Mutational analysis of a nanobody designed against a bacterial Rieske domain protein

The site on this bacterial Rieske 2Fe-2S domain-containing protein posed a problem of mixed chemistry. Its strands and loops presented nonpolar side chains among charged and polar groups, so a binder had to cover the former while compensating the latter for any water it displaced. All structures and outcomes below were computed rather than measured, and real binding may differ.

Target sequence: MAAPLPLLLCRLDELADGAARGFDPAGCGQDSILMVRQGTHLYGYRDLCPHYGDTPMAWRRHAYLNADGTHIVCAAHGALFEIDSGACVRGPCLGQALTPIALTVDASGNVLLTSD

Starting nanobody (VHH, 123 residues): QVQLQESGGGLVQPGGSLRLSCAASGDTSSIHTMGWYRQAPGHQRELVAVKVRGGGTAYTESVKGRFTISRDNARKMVYLQMNSLKPEDTAVYYCNAHPGSPGGILVDPEYYWGQGTQVTVSS

Structure prediction before any mutation:
């Protein structure tokens, strides 16, 4: 049985500049969404490497960025993705991109998952 | 700068319907998210519904299935259709908007607010 998707992913102040974090809104035991805060922006993507199959991006929870925090990385294949577009820029996923998710920040500082 | 003006509030019986409207004027081309918040006496202002450019919506749980947010970008309007109204929906309803930027969601955008419209649900 799938849990309902919550409206609230997190408080904005729970995610530091330069940090990345995974979310499991369905409660299935595995994160399905990753989010990166970079400067004045948030970026959200499906936690799914675009290489064939249903491969999560990280082997350790929340570990979505390379060492200097400049790119999103697929741990299984070493592919690097631009944070601000999701486009693969190095590795076996060239020409592919992460799937963006629809989110917003409300006036109270809540990061919300939107649908449709 | 963006100015927002709400209309459509009023007194309605439980189970009734109202449609709130919000007109946006000024530099509206950069607006990413529009939405509705409400504040009852003695309570903090709370989110009711938001709609992002490109179609995504979110609703607070207590209004899901009863309220619908929509946008008319050509007329610079956002609407809140409120059906099956309950006394608990009594509040001042505020229209809200904030800009986006290319490539992402701004973490601390400038929020624009209307002055509010009263909705009262009582017999």
């Amino acid at each position: 049985m799938a849990a309902p998707l919550p409206l609230l992913l997190c408080r904005l102040d729970e995610l530091a500049d330069g940090a990345a974090r995974g979310f499991d809104p369905a409660g299935c035991g595995q994160d399905s969404i990753l989010m990166v805060r970079q400067g004045t922006h948030l970026y959200g993507y499906r936690d799914l490497c675009p290489h064939y199959g249903d491969t999560p991006m990280a082997w350790r929870r929340h570990a979505y960025l390379n060492a200097d925090g400049t790119h999103i990385v697929c741990a299984a294949h070493g592919a690097l993705f631009e944070i601000d577009s999701g486009a693969c820029v190095r590795g076996p996923c060239l020409g592919q991109a992460l799937t963006p998710i629809a989110l917003t920040v409300d006036a109270s500082g809540n990061v919300l998952l939107t649908s449709d | 700068q963006v100015q927002l003006q709400e209309s459509g509030g009023g007194l309605v019986q439980p189970g009734g319907s109202l449609r709130l409207s919000c007109a946006a004027s000024g530099d509206t081309s950069s607006i990413h998210t529009m939405g509705w918040y409400r504040q009852a006496p003695g309570h903090q202002r709370e989110l009711v519904a938001v709609k992002v450019r490109g179609g995504g919506t979110a609703y607070t749980e207590s209004v899901k299935g009863r309220f619908t947010i929509s946008r008319d970008n050509a007329r610079k309007m956002v609407y809140l259709q409120m059906n099956s109204l309950k006394p608990e929906d009594t509040a001042v309803y505020y229209c809200n908007a904030h800009p986006g930027s290319p490539g992402g969601i701004l973490v601390d955008p400038e929020y624009y607010w209307g002055q509010g419209t009263q909705v009262t649900v009582s017999s």

Each chain was numbered sequentially, not by an antibody scheme, and residues are the binder's unless assigned to the target. CDR1, CDR2 and CDR3 are its variable loops. Each mutant was made from, and compared with, the best design up to that point, called the parent.

1. The interaction made by the V52→Q + H98→L + V107→I mutant was predicted to be far weaker than the parent's. In the parent, V52 (CDR2) rested against target T104, and H98 (CDR3) hydrogen-bonded to the backbone of target V105. V107 (CDR3) sat among target L12, R37, T40, H41 and L42, pairing its backbone with that of T40. Leucine could not replace the histidine's hydrogen bond, but the mutant had no reliable binding geometry from which to assign a cause.

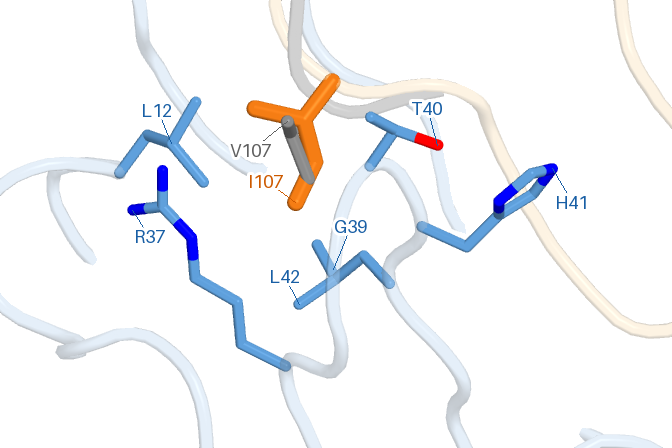
V107→I beside target L12, R37, T40, H41 and L42, with the old side chain gray, the new one orange and target residues blue. These views use one predicted model apiece and draw its polar contacts as dashes; only those that persist from model to model count as bonds in the text.

2. Introducing G103→R gave an improvement in predicted binding. This CDR3 glycine had only grazed target Y43 and D84, whereas arginine lay against S85 in a target loop. The added reach probably accounted for the gain, as no salt bridge to target D84 appeared. The mutant became the parent.

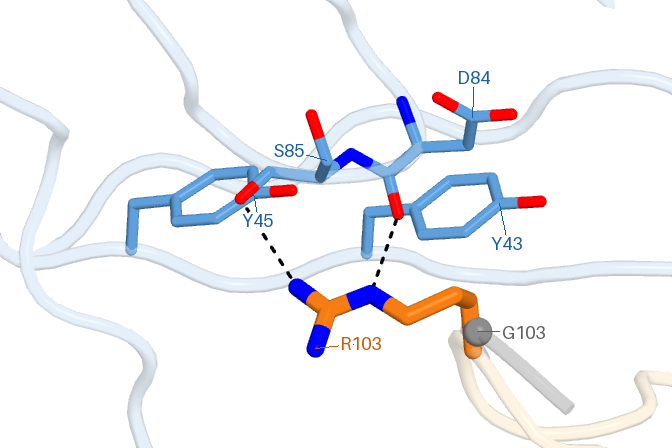
G103→R with target Y43, Y45, D84 and S85.

3. T33→S, within CDR1, disfavored binding in the model. Serine kept the hydrogen bond to target T104, but H98 lost its bond to the backbone of target V105. The threonine methyl group may have helped seat the binder against this target strand, and T33 was retained.

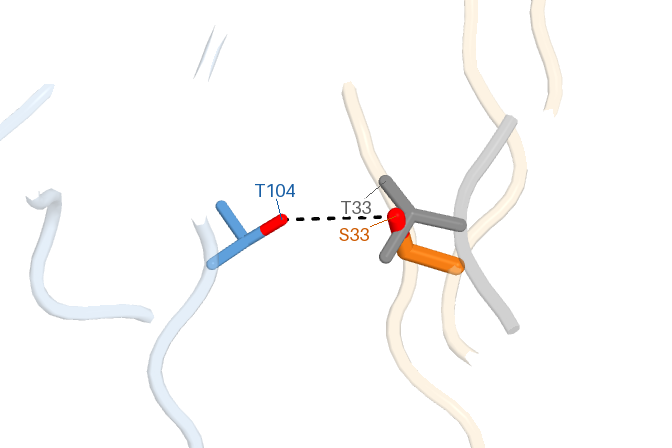
T33→S beside target T104.

4. For the H98→R + I105→V + Y111→H mutant, computed affinity declined sharply. In the parent's CDR3, H98 hydrogen-bonded to target T104 and V105, while I105 paired backbones with target L42 and leaned on target L103 and T104. Y111 bonded to the backbone of target V105 and D106 and covered target D106 and A107. The mutant could not be placed with confidence, leaving open whether one mutation or the combination was responsible.

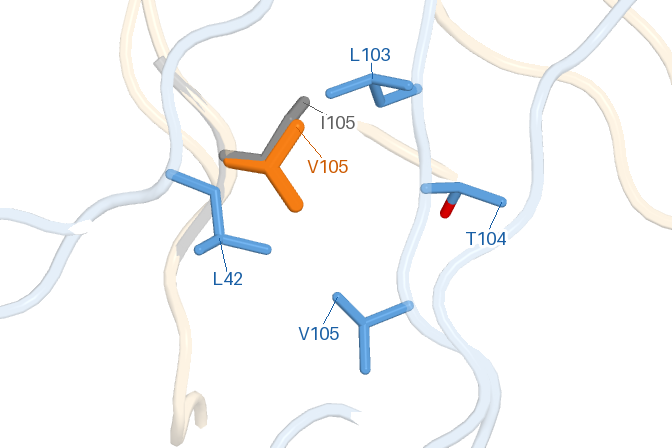
I105→V with target L42, L103, T104 and V105.

5. The binder with T33→R + G56→L + V107→L was expected to bind far less avidly than the parent. The mutations removed the CDR1 hydroxyl that bonded to target T104, added bulk to CDR2 near target T114, S115 and D116, and lengthened the CDR3 side chain beside target L12 and L42. Crowding was plausible, since every residue grew, but no dependable complex was available to confirm it.

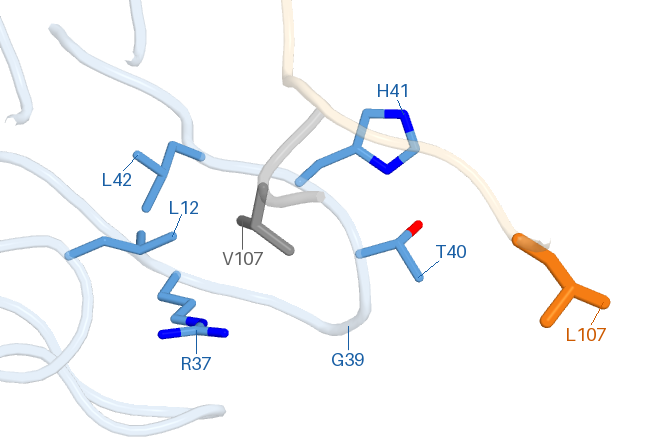
V107→L, overlaid on the parent's pose, among target L12, R37, T40, H41 and L42.

6. When G55→T + V107→D + Y111→F was introduced into the parent, modelled binding declined steeply. G55 (CDR2) had made only glancing contact with target S115 and D116. Aspartate put a charge where V107 had met target L12 and L42, and phenylalanine lacked the hydroxyl with which Y111 could bond to the target backbone. Burying that charge would probably be costly, although the mutant's placement was too uncertain to show this.

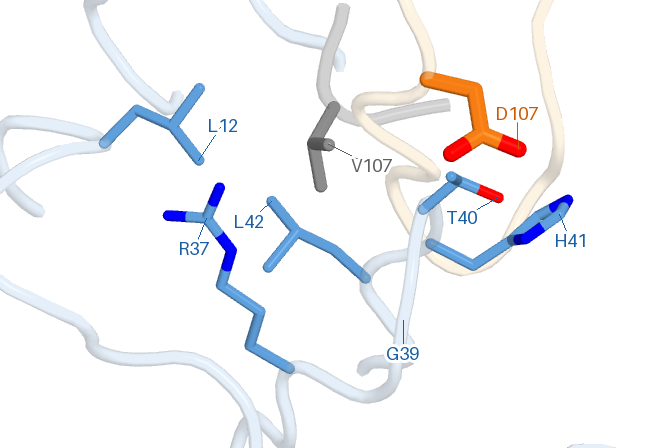
V107→D, overlaid on the parent's pose, among target L12, R37, T40, H41 and L42.

7. The interaction made by the Y59→W + H98→P + G104→F mutant lost much of the parent's predicted strength. Y59 (CDR2) had brushed target L7, and G104 (CDR3) had lain close to target H41, L42 and Y43. Proline could not supply the hydrogen bonds of H98, and a phenyl ring may have been too large for position 104. With no convincing complex, neither explanation could be checked.

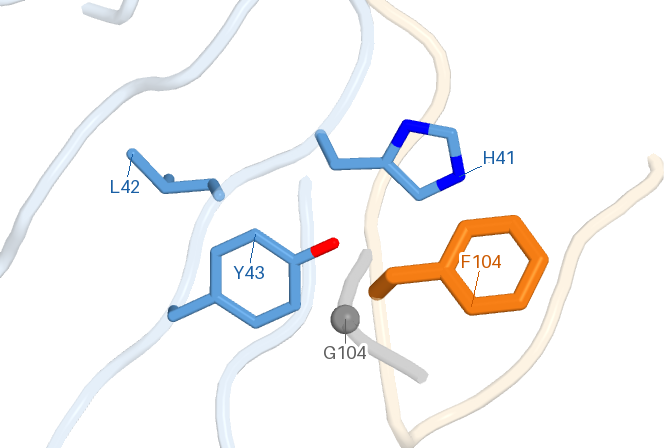
G104→F with target H41, L42 and Y43.

8. Introducing R103→S + G104→W + Y111→K produced a large decline in predicted binding. These CDR3 mutations removed the arginine that reached target S85, put an indole at the position beside target H41 and Y43, and exchanged the ring over target D106 and A107 for a flexible cation. Any of these could have contributed, and the new contacts could not be established.

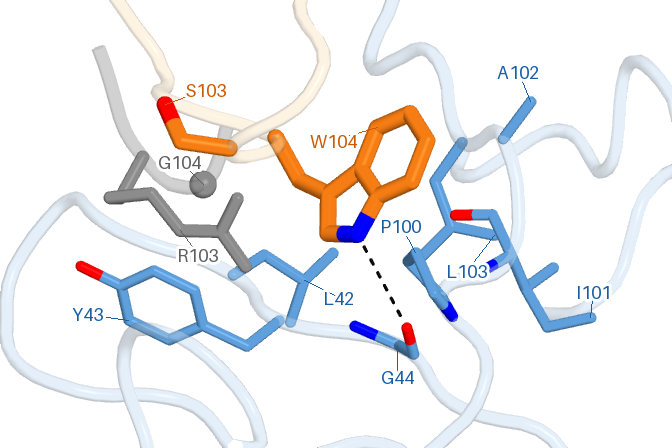
G104→W and R103→S with target L42, Y43, P100, A102 and L103.

9. G104→A + I105→V + Y111→H, within CDR3, favored binding in the model. A104 settled against target H41 and Y43, which glycine had only skimmed. Binder V105 kept the backbone pairing with target L42 and touched target V105 as well as L103 and T104. H111 stayed on target A107 without the tyrosine's hydrogen bonds, and S101 lost its hold on target H41. Closer packing by small nonpolar side chains may have outweighed those losses, though no mutation was tested alone. All three were carried forward.

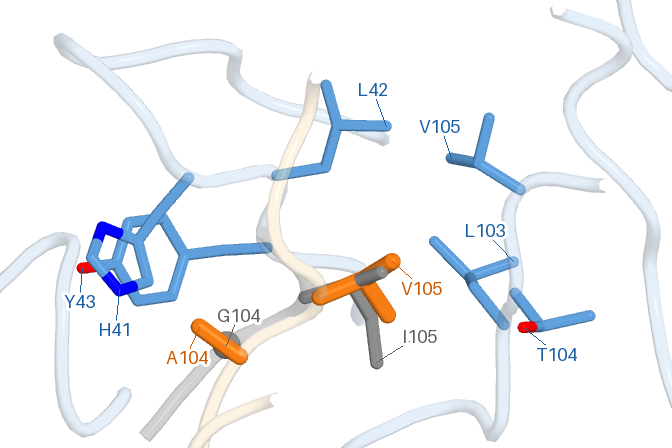
I105→V and G104→A with target H41, L42, Y43, L103, T104 and V105.

10. For the H98→R + L106→R + P109→A mutant, predicted affinity improved, and it became the parent. Within CDR3, R98 lay against target V105 without the histidine's hydrogen bonds, R106 met target H41 as leucine had, and position 109 still made no lasting contact. R103 and H111 gained hydrogen bonds to the backbone of target S85 and D106, respectively, while binder V105 shifted its packing from target L103 and V105 to L42. This design contained every mutation of mutant 4, so their effect apparently depended on the rest of the loop.

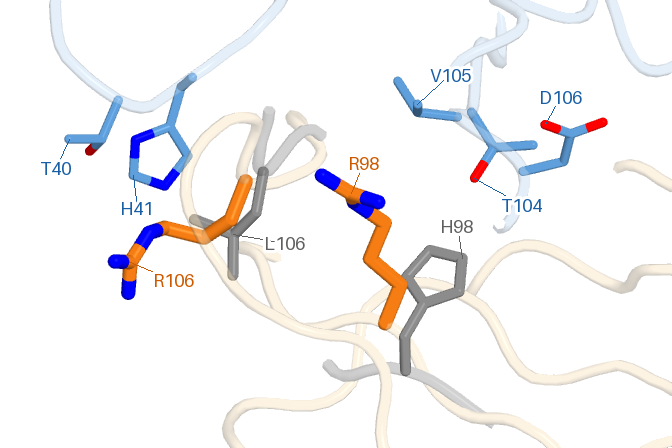
H98→R and L106→R with target T40, H41, T104, V105 and D106.

11. The binder with H32→V + R53→S + G54→I was expected to bind less avidly than the parent. H32 (CDR1) had lightly touched target L103 and T104, and valine did not. Positions 53 and 54 (CDR2) made no persistent contact before or after. Binder V105 gained packing, but T33 and V52 ceased to press on target T104, as did V107 on target H41, suggesting an indirect effect on how the loops were seated.

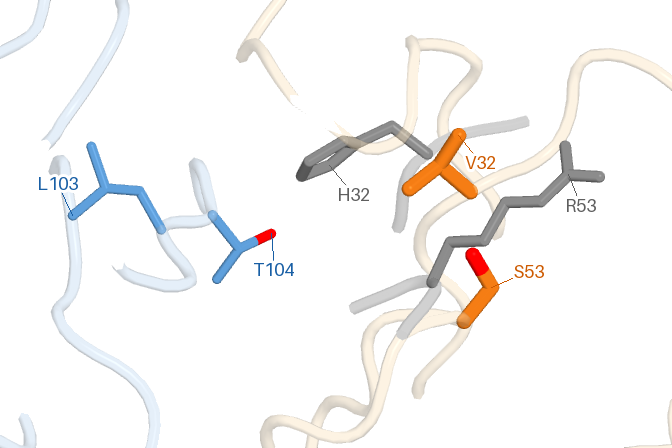
H32→V and R53→S with target L103 and T104.

12. When H32→Y + S101→P + V107→I was introduced into the parent, computed binding fell markedly. Y32 contacted target T104 and hydrogen-bonded to target T114, P101 (CDR3) grazed target L103 instead of H41, and I107 kept the valine's contacts. However, the binder shifted on the target, breaking the hydrogen bond from T33 to target T104 and the backbone pairing of T57 (CDR2) with target S115. The new contacts apparently did not compensate for the displacement.

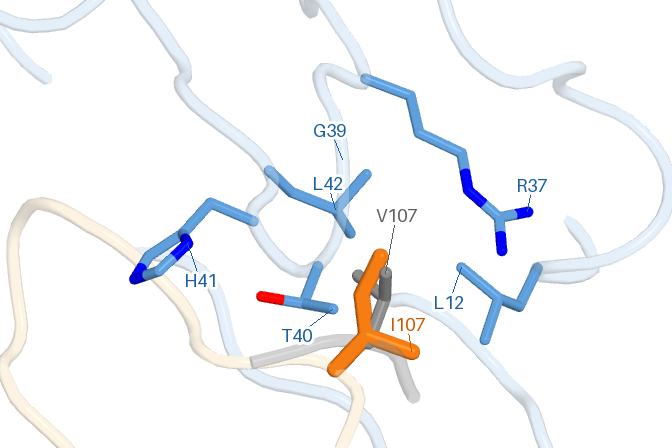
V107→I among target L12, R37, T40, H41 and L42.

13. The interaction made by the V105→S + R106→T + V107→L mutant was predicted to weaken greatly relative to the parent. This CDR3 segment had run along target T40, H41 and L42, held by backbone hydrogen bonds and side-chain packing. Serine offered less nonpolar surface, threonine less reach and leucine a different shape. Together they may have disturbed that pairing, but the model found no well-defined complex.

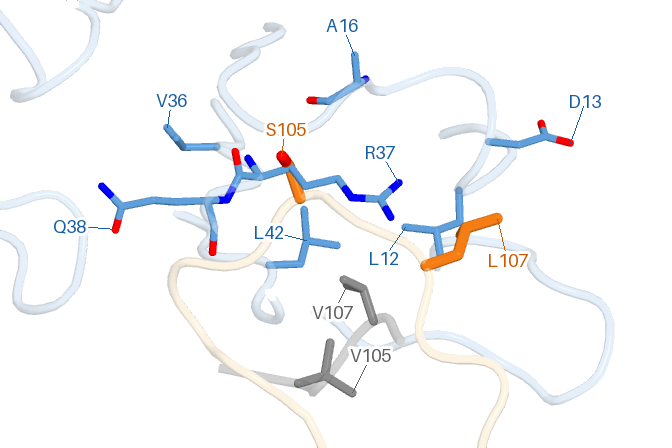
V107→L and V105→S, overlaid on the parent's pose, with target L12, D13, A16, V36, R37, Q38 and L42.

14. Introducing T57→L + Y59→F + D108→E led to a decline in modelled binding. In CDR2, L57 preserved the backbone pairing with target S115 but lacked the hydroxyl that had also bonded to that residue's backbone. F59, like the tyrosine, made no stable contact, and E108 (CDR3) remained at the margin of target T40. The missing hydroxyl at position 57 was the likeliest cause, although it was not isolated.

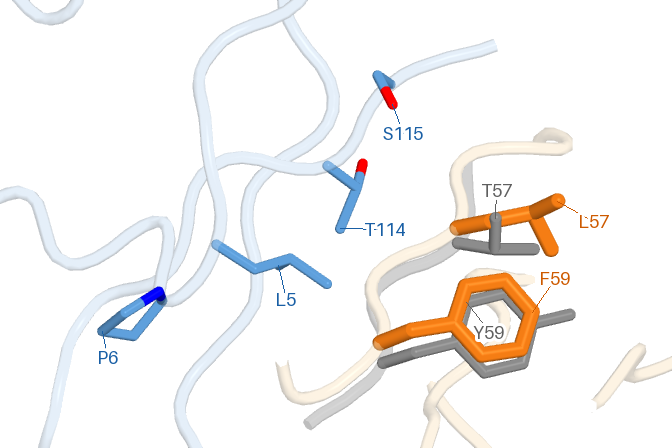
T57→L and Y59→F with target L5, P6, T114 and S115.

15. H32→V alone, within CDR1, was predicted to disfavor binding. The slight contact with target L103 and T104 disappeared, along with the packing of T33 against target T104 and the bond from H111 to target D106. Binder V105 moved its packing from target L42 to L103 and V105. This peripheral histidine thus seemed to support other contacts, and its loss may also have explained mutant 11.

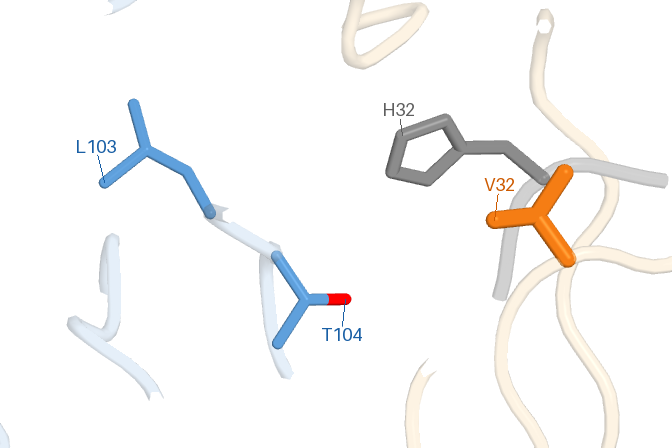
H32→V with target L103 and T104.

16. For the R98→S + G100→L + V105→L mutant, expected affinity dropped substantially. In CDR3, serine replaced the long side chain lying on target V105, and leucine replaced a glycine near target H41. The leucine at position 105 enlarged a residue fitted between target L42 and T104. Lost packing and crowding were both possible, but the mutant's position on the target remained unresolved.

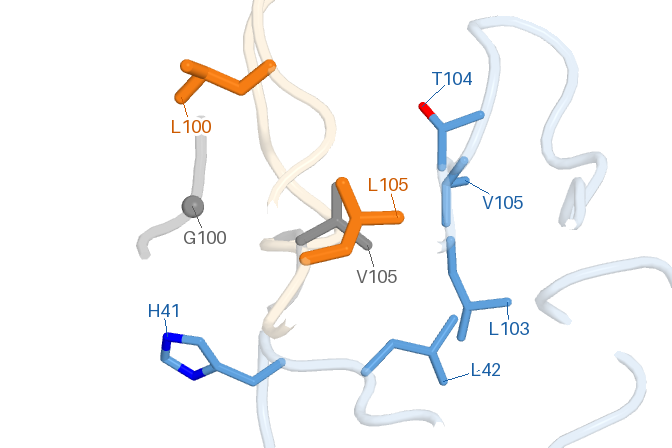
V105→L and G100→L with target H41, L42, L103, T104 and V105.

17. The binder with T33→S, now made in the parent from mutant 10, was predicted to bind less avidly than that parent. Serine again hydrogen-bonded to target T104 but lost the threonine's packing against it. H32 and V50 gained contacts, while binder V105 loosened from target L42, and V107 from target R37 and L42. As in mutant 3, a hydroxyl alone appeared insufficient at this CDR1 position.

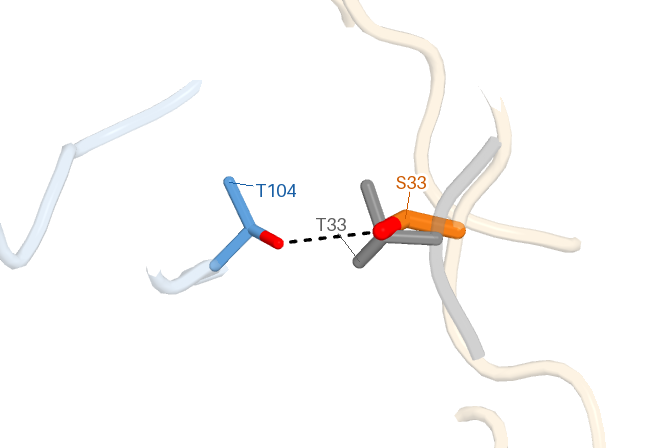
T33→S beside target T104.

Mutant 10 was the best design overall, carrying H98→R + G103→R + G104→A + I105→V + L106→R + P109→A + Y111→H. It was predicted to bind far better than the starting nanobody, with an interface modelled at moderate confidence.

Final sequence: QVQLQESGGGLVQPGGSLRLSCAASGDTSSIHTMGWYRQAPGHQRELVAVKVRGGGTAYTESVKGRFTISRDNARKMVYLQMNSLKPEDTAVYYCNARPGSPRAVRVDAEHYWGQGTQVTVSS

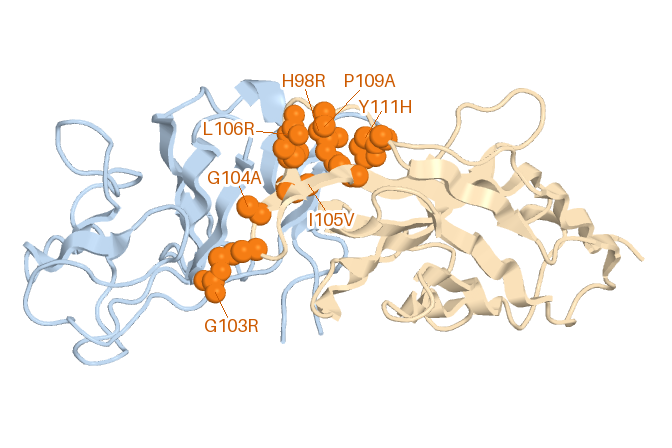
The final complex, with the target pale blue, the binder pale orange and side chains that differ from the start as orange spheres.

The predictions favored a CDR3 that paired its backbone with target T40 and L42 and presented compact nonpolar side chains: alanine at 104 against target H41 and Y43, and valines at 105 and 107. Around these, they favored arginine at 103 reaching target S85, the only gain traced to a single mutation. Arginines at 98 and 106 and histidine at 111 were accommodated in combination, lying on target V105, H41 and D106, respectively. Outside CDR3, the preferred design had histidine at 32, threonine at 33 offering both hydroxyl and methyl to target T104, and threonine at 57 bonding to target S115. V52 met target T104 and T114, the G56 backbone bonded to target D116, and framework Y37 and W113, which were never varied, covered target A107.

The predictions disfavored serine at 33 and valine at 32, each tested alone. They also strongly disfavored every mutant that replaced V107, put an aromatic ring at 104, or put serine or leucine at 105, although those mutations always came with others. Overall, they favored adding close packing while preserving the backbone pairings and the threonine contacts.